Designing a minibinder for a Peptacetobacter ImmA/IrrE family metallo-endopeptidase

A tyrosine near the target's C terminus marks this site, lying on a strand where the binder's helix and a neighbouring loop both come to rest. The target is an ImmA/IrrE family metallo-endopeptidase from Peptacetobacter, possibly just one domain of it, and the binder has 63 residues.

Target sequence: MTKFEQLLDLAEKENIIVKFVDEIPEYRSEALYVARHGIRMILLANFLKDNMIHMTEVLAEELGHHFTSAGNNINPTNYFDKLTIAKCENKALRWACNFLVPIDELMVALRKNLSNIHELSDELSVSKDILLQSFYYLSLNHDYLHITDNRYLILSNYPNVYIYNKF

Starting binder: MEKKKIKSLKSKKVKKNGRDYARVKAEFEDGSIEVFDFPANDEEFTKEDQLKFIESRSNQKIV

Computed backbone of the complex, before any changes:
Amino acid sequence: MTKFEQLLDLAEKENIIVKFVDEIPEYRSEALYVARHGIRMILLANFLKDNMIHMTEVLAEELGHHFTSAGNNINPTNYFDKLTIAKCENKALRWACNFLVPIDELMVALRKNLSNIHELSDELSVSKDILLQSFYYLSLNHDYLHITDNRYLILSNYPNVYIYNKF
Amino acid sequence: MEKKKIKSLKSKKVKKNGRDYARVKAEFEDGSIEVFDFPANDEEFTKEDQLKFIESRSNQKIV
């Protein structure tokens, strides 16, 4: 089951309708959370179907807004509102990163002896940006993680991230 | 496995996010300078591991 399919199942469990549309209103976004008359919807732009990885990341972030209860991030009205929106987006993005790159799946991918961020992002089926953001959130609570044998993921030097073989 | 030869090391204690680190400034023989933060007094990642990491870190830099 792909991450996208898992997110669709999660949206259904949360009573959120996910619908593809050709145009999203005036302020040009890839997705929109809509709540009206007790109905909750996530609208996804049809052009997202051209990039399954990006589409999955967009949906994960919208569901992140739902689960983190961001509230008033739909219609910013000034720079202060934009700063409040950015903080809400950070919570949603953290949720999305934790869903798309669970620490157990990251460790499994790292055991395949991959040599760079491109190979790792391909293995995990995420963009490099999401993977870098996932490393950021991990670095807040972990200086390093044990991969297997004598191999360690070194996070204390973020934004520089290393795999160390302790022989 | 590629190793860089260390010319000099300087270290100081710093605090990040409420945790103590050794901030190590490494000057390599090729003239490059890098700065590393290592957890203080870690049982699994010792000072000997830190030195080995600095010398071999370029083998597996993923970012």

That tyrosine is Tyr164, which forms a hydrophobic patch with target Ile154 and Tyr162. Elsewhere, the binder's strands meet a target loop bearing Asp143, and its tail pairs with the backbone of target Val161 and Ile163. All structures and effects on binding here are computed, not measured. Each design is built on and compared with the best so far, called the template.

1. Binder Glu44 to Arg, with Phe53 to Ile, gives higher predicted affinity. Arg44 keeps the hydrogen bonds to target Tyr152 and Lys166, and its longer side chain now lies against both, as well as Tyr144. Ile53 gives up target Ile154 but remains a hydrophobic partner for Tyr162 and Tyr164. Either substitution could be responsible, and both enter the template.

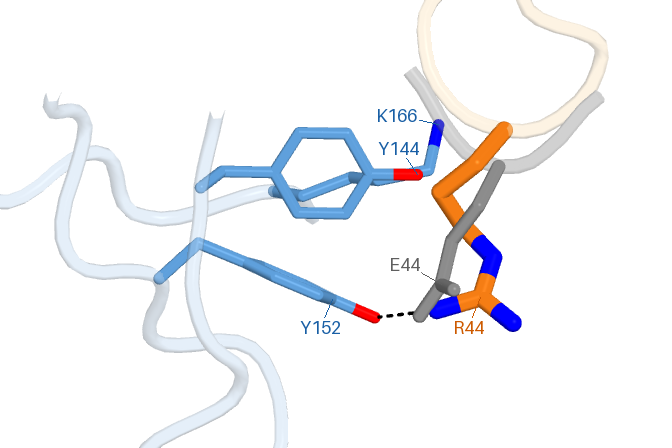
Glu44 to Arg, with the old side chain gray, the new one orange, and target Tyr144, Tyr152 and Lys166 blue. Here and below, any dashes link polar atoms that lie close in one sampled model; the text goes by what most predictions agree on, which may be fewer bonds.

2. Changing binder Gln60 to Tyr and Val63 to Ser is predicted to impair binding. Tyr60 reaches target Tyr162 and Tyr164 but loses glutamine's contact with Ser115 and hydrogen bond to Arg151. Ser63 exchanges hydrophobic contact with target Leu132 for a hydrogen bond to the Pro159 backbone. The losses may outweigh the gains in this setting, and the template stands.

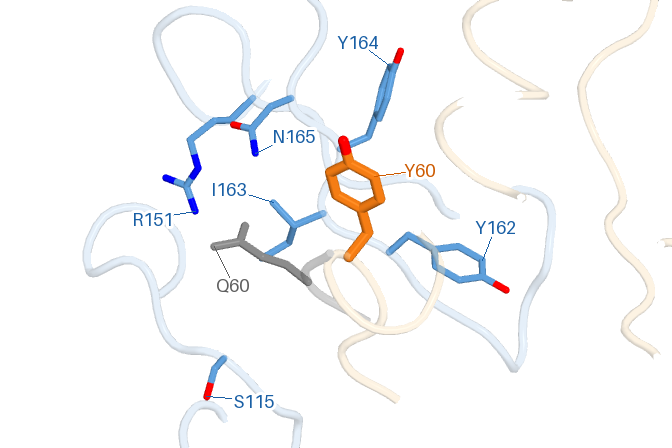
Gln60 to Tyr, with target Ser115, Arg151 and Tyr162 through Asn165.

3. With binder Asp42 to Ala and Ser58 to Ala, predicted affinity is lower. Asp42 touches and hydrogen-bonds to target Tyr144, whereas Ser58 only grazes Ile163 and Tyr164. Neither alanine holds a lasting contact. The lost hydrogen bond seems the likelier cost, and neither substitution is kept.

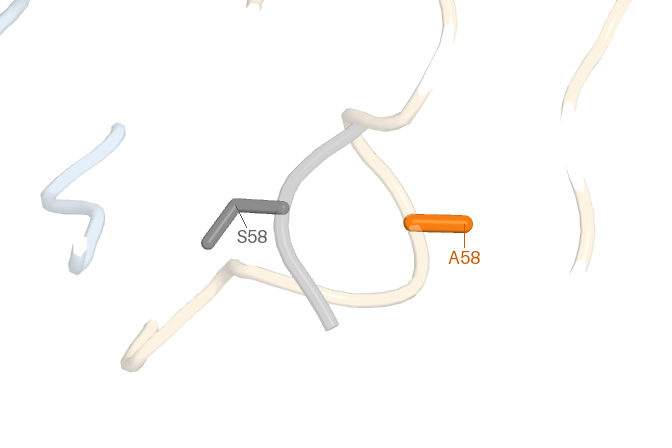
Ser58 to Ala, with the old binder laid onto the new pose and no target residue near enough to draw.

4. Binder Asp37 to Leu and Gln60 to Asp are predicted to impair binding severely. In the template, Asp37 bonds through its backbone to target Ser156 and Asn157, and Gln60 engages Ser115, Arg151 and Ile163. The new design cannot be placed reliably, so its contacts offer no explanation. It is discarded.

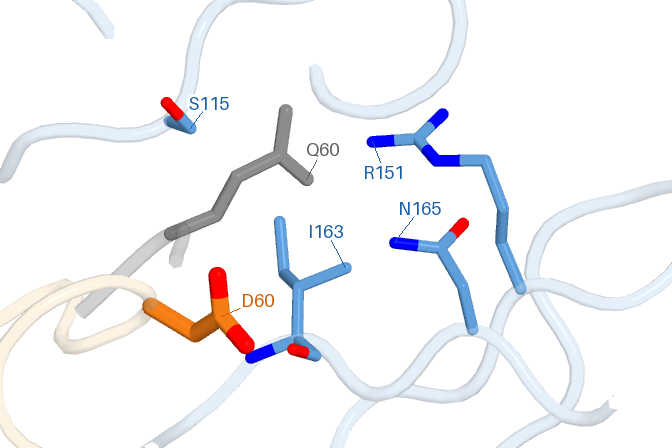
Gln60 to Asp, with target Ser115, Arg151, Ile163 and Asn165.

5. After binder Arg19 to Glu and Lys52 to Val, predicted affinity is much lower. Arg19 forms a salt bridge with target Asp143 and bonds to the backbone of Ser139 and Leu140, while binder Lys52 rests on target Tyr164. The new pose is uncertain, but glutamate would plausibly repel Asp143. The template is unchanged.

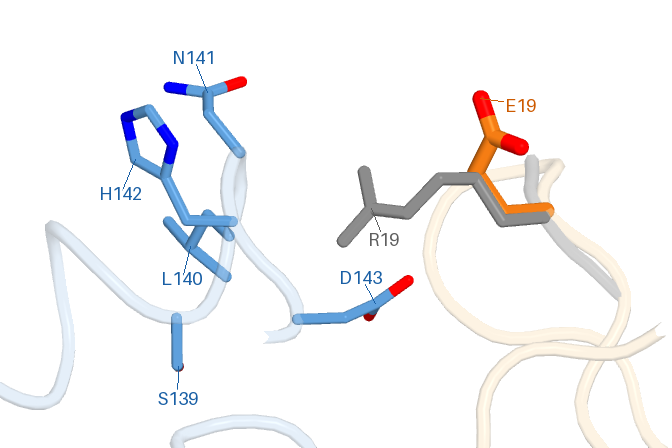
Arg19 to Glu, laid onto the template's pose, with target Ser139 through Asp143.

6. Binder Asp49 to Glu, paired with Lys52 to Met, gives much lower predicted affinity. Glu49 preserves the hydrogen bond to target Tyr164 and the salt bridge with Lys166. Met52, however, leaves Tyr164, and binder Val63 stops packing against target Val161. Lost packing or the longer acid could be responsible, and both substitutions are dropped.

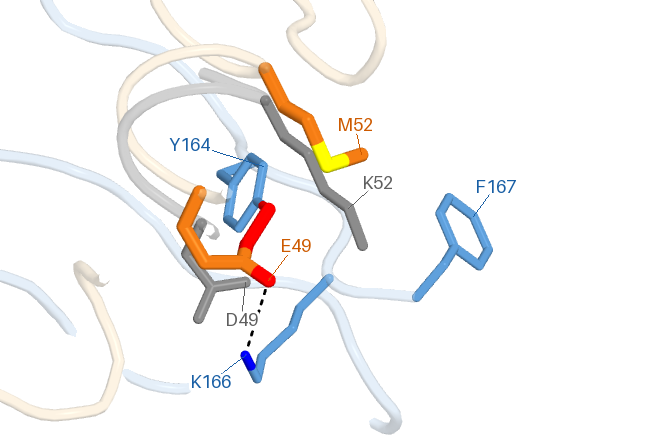
Asp49 to Glu and Lys52 to Met, with target Tyr164, Lys166 and Phe167.

7. Substituting binder Arg19 to Lys and Phe45 to Arg is predicted to impair binding greatly. The template's Phe45 nestles among target Tyr144, Tyr152, Ile154 and Tyr164, probably a poor place for a charge. Lysine stays positive but offers fewer hydrogen-bond donors than arginine. No dependable pose emerges to test either idea, and the template stays.

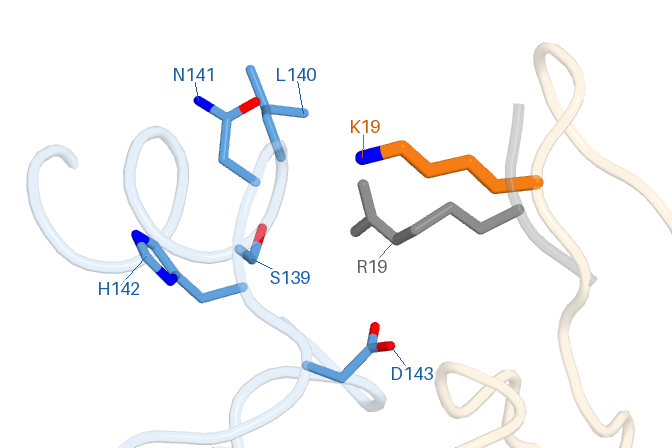
Arg19 to Lys, laid onto the template's pose, with target Ser139 through Asp143.

8. With binder Arg19 to Met and Phe45 to Lys, predicted affinity is far lower. The placement is unresolved, but methionine cannot form a salt bridge with target Asp143, and lysine would bring charge to the hydrophobic patch. Neither is carried forward.

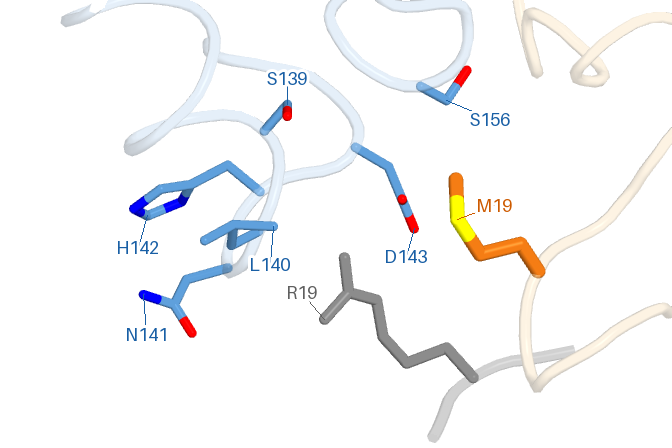
Arg19 to Met, laid onto the template's pose, with target Ser139 through Asp143 and Ser156.

9. Binder Arg19 to Leu and Ile53 to Arg leave predicted affinity much lower. The pair removes a positive charge facing target Asp143 and adds one where isoleucine meets target Tyr162 and Tyr164. Both look like mismatches, although there is no trustworthy pose to confirm this. The design is set aside.

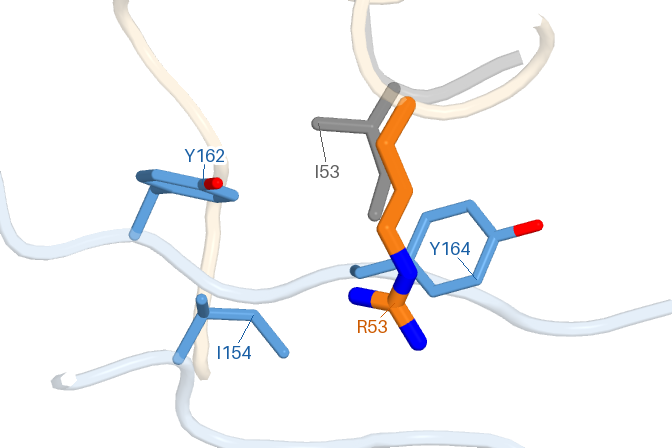
Ile53 to Arg, laid onto the template's pose, with target Ile154, Tyr162 and Tyr164.

10. Changing binder Tyr21 to Asn and Gln60 to Tyr is predicted to improve binding. Asn21 keeps the hydrogen bond to target Asp143 with less bulk, perhaps making room for binder Arg19, which now also bonds to the backbone of target Asn141 and lies against His142 and Asp143. Tyr60 reaches target Tyr162 and Tyr164, but it does so in design 2 as well, so those contacts alone do not ensure a gain. Both substitutions join the template.

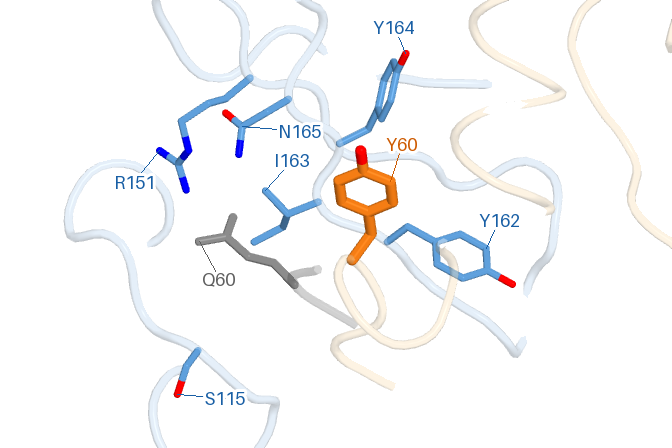
Gln60 to Tyr, with target Ser115, Arg151 and Tyr162 through Asn165.

11. After binder Arg19 to Lys and Asp20 to Glu, predicted affinity is much lower. Lys19 still touches target Asp143 and bonds to the Leu140 backbone, but loses the salt bridge and the bonds to Ser139 and Asn141. Binder position 20 loses only a glancing contact with Asp143. This suggests that arginine's broad guanidinium group matters beyond its charge. The template holds.

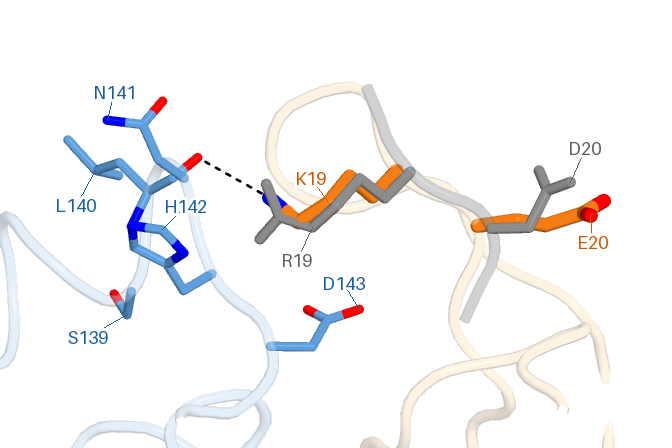
Arg19 to Lys and Asp20 to Glu, with target Ser139 through Asp143.

12. Binder Arg19 to Lys, together with Tyr60 to Phe, is predicted to impair binding sharply. Phenylalanine keeps the ring that meets target Tyr162, Ile163 and Tyr164, but lacks the hydroxyl. With no reliable pose the cause remains open, though earlier designs cast suspicion on losing arginine. Neither substitution is retained.

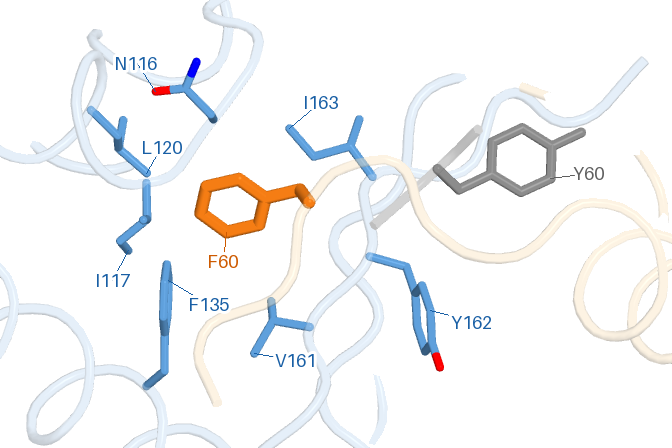
Tyr60 to Phe, laid onto the template's pose, with target residues including Asn116, Ile117, Tyr162 and Ile163.

13. With binder Arg57 to Pro and Val63 to Ser, predicted affinity is higher. Pro57 only brushes target Tyr162, as arginine does, but may stiffen the loop leading into the tail. Ser63 gives up target Ile117, Leu132 and Phe135 and hydrogen-bonds to the backbone of Pro159 and Val161. Since design 2 has the same serine, its value may depend on context, or proline may supply the gain. This becomes the template.

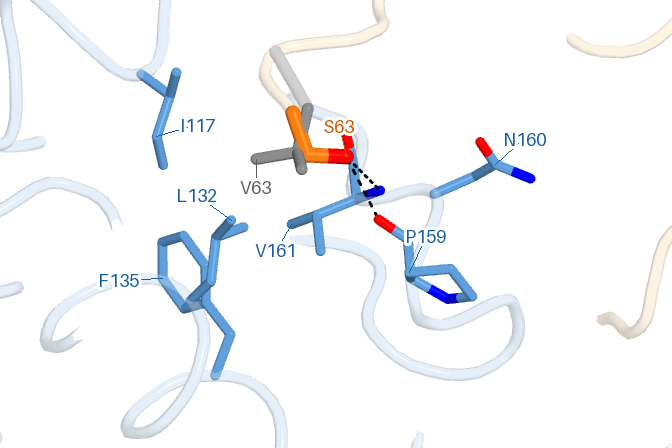
Val63 to Ser, with target Ile117, Leu132, Phe135 and Pro159 through Val161.

14. Binder Phe36 to Leu and Asp49 to Glu give lower predicted affinity. Leu36 sits more firmly against target Asn157 and Tyr162, but Glu49 loses the salt bridge with Lys166. Binder Phe45 also shifts from target Tyr164 toward Tyr144 and Tyr152. Taken with design 6, this hints that the shorter acid fits better. The template is retained.

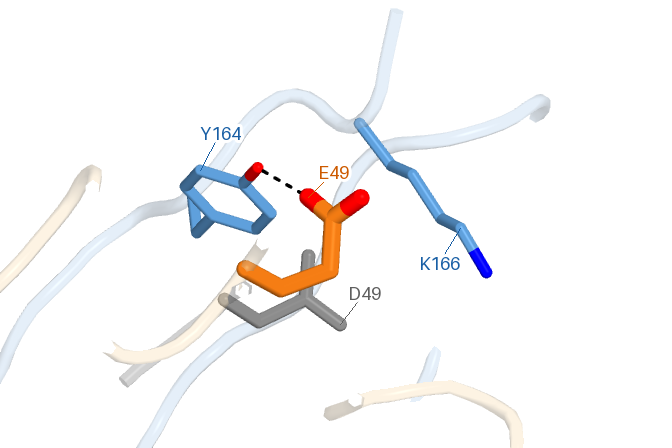
Asp49 to Glu, with target Tyr164 and Lys166.

15. Substituting binder Lys16 to Phe and Ile53 to Lys is predicted to impair binding severely. A phenyl ring cannot reproduce lysine's hydrogen bond to the backbone of target Ser156, and Lys53 would put a charge against target Tyr162 and Tyr164. Either may contribute, but the pose is too uncertain to tell. Both are dropped.

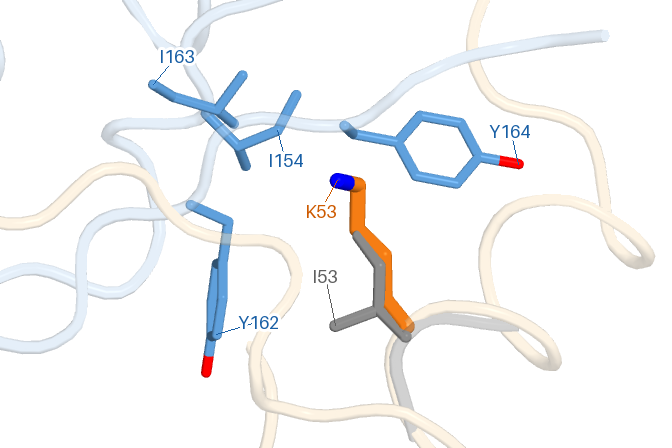
Ile53 to Lys, laid onto the template's pose, with target Ile154 and Tyr162 through Tyr164.

16. After binder Tyr60 to Leu and Ser63 to Val, predicted affinity is far lower. Leu60 touches target Asn116 and Ile163 but loses both tyrosines and the backbone pairing with Ile163. Val63 makes no lasting contact, and binder Ile62 loses its backbone bond to target Ile117. The tail appears to loosen, and because valine serves in earlier templates, leucine is the likelier cause. Neither is kept.

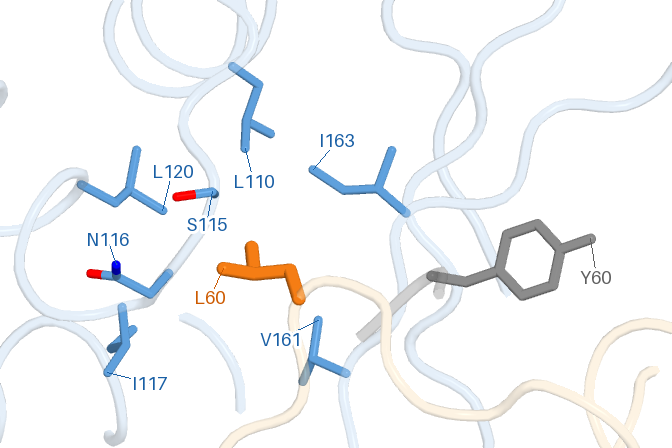
Tyr60 to Leu, with the old binder laid onto the new pose and target residues including Asn116, Ile117, Val161 and Ile163.

The best overall is design 13, with much higher predicted affinity than the starting binder. It carries Tyr21 to Asn, Glu44 to Arg, Phe53 to Ile, Arg57 to Pro, Gln60 to Tyr and Val63 to Ser.

Final binder: MEKKKIKSLKSKKVKKNGRDNARVKAEFEDGSIEVFDFPANDERFTKEDQLKIIESPSNYKIS

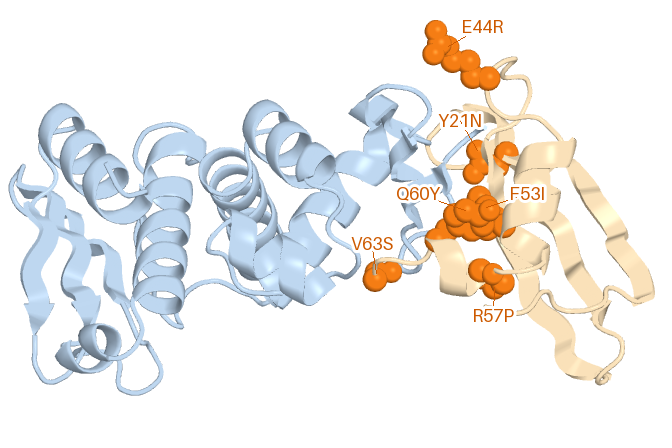
The final complex, with the target pale blue, the binder pale orange and side chains that differ from the start as orange spheres.

Because substitutions come in pairs, preferences at single positions are inferred. At the target's Asp143 loop, the predictions favor binder Arg19, combining a salt bridge with bonds to the backbone, beside a small polar Asn21. Over the patch around target Tyr164, they favor hydrophobic binder residues at 45 and 53 and tyrosine at 60, edged by Lys52 and the short acid Asp49. Binder Asp42 and Arg44 supply hydrogen bonds to target Tyr144 and Tyr152. The favored tail keeps its backbone pairing at 60 and 62, with Pro57 and Ser63 on either side. The predictions argue against replacing Arg19, even with lysine, putting positive charge at 45 or 53, lengthening the acid at 49, or loosening the tail.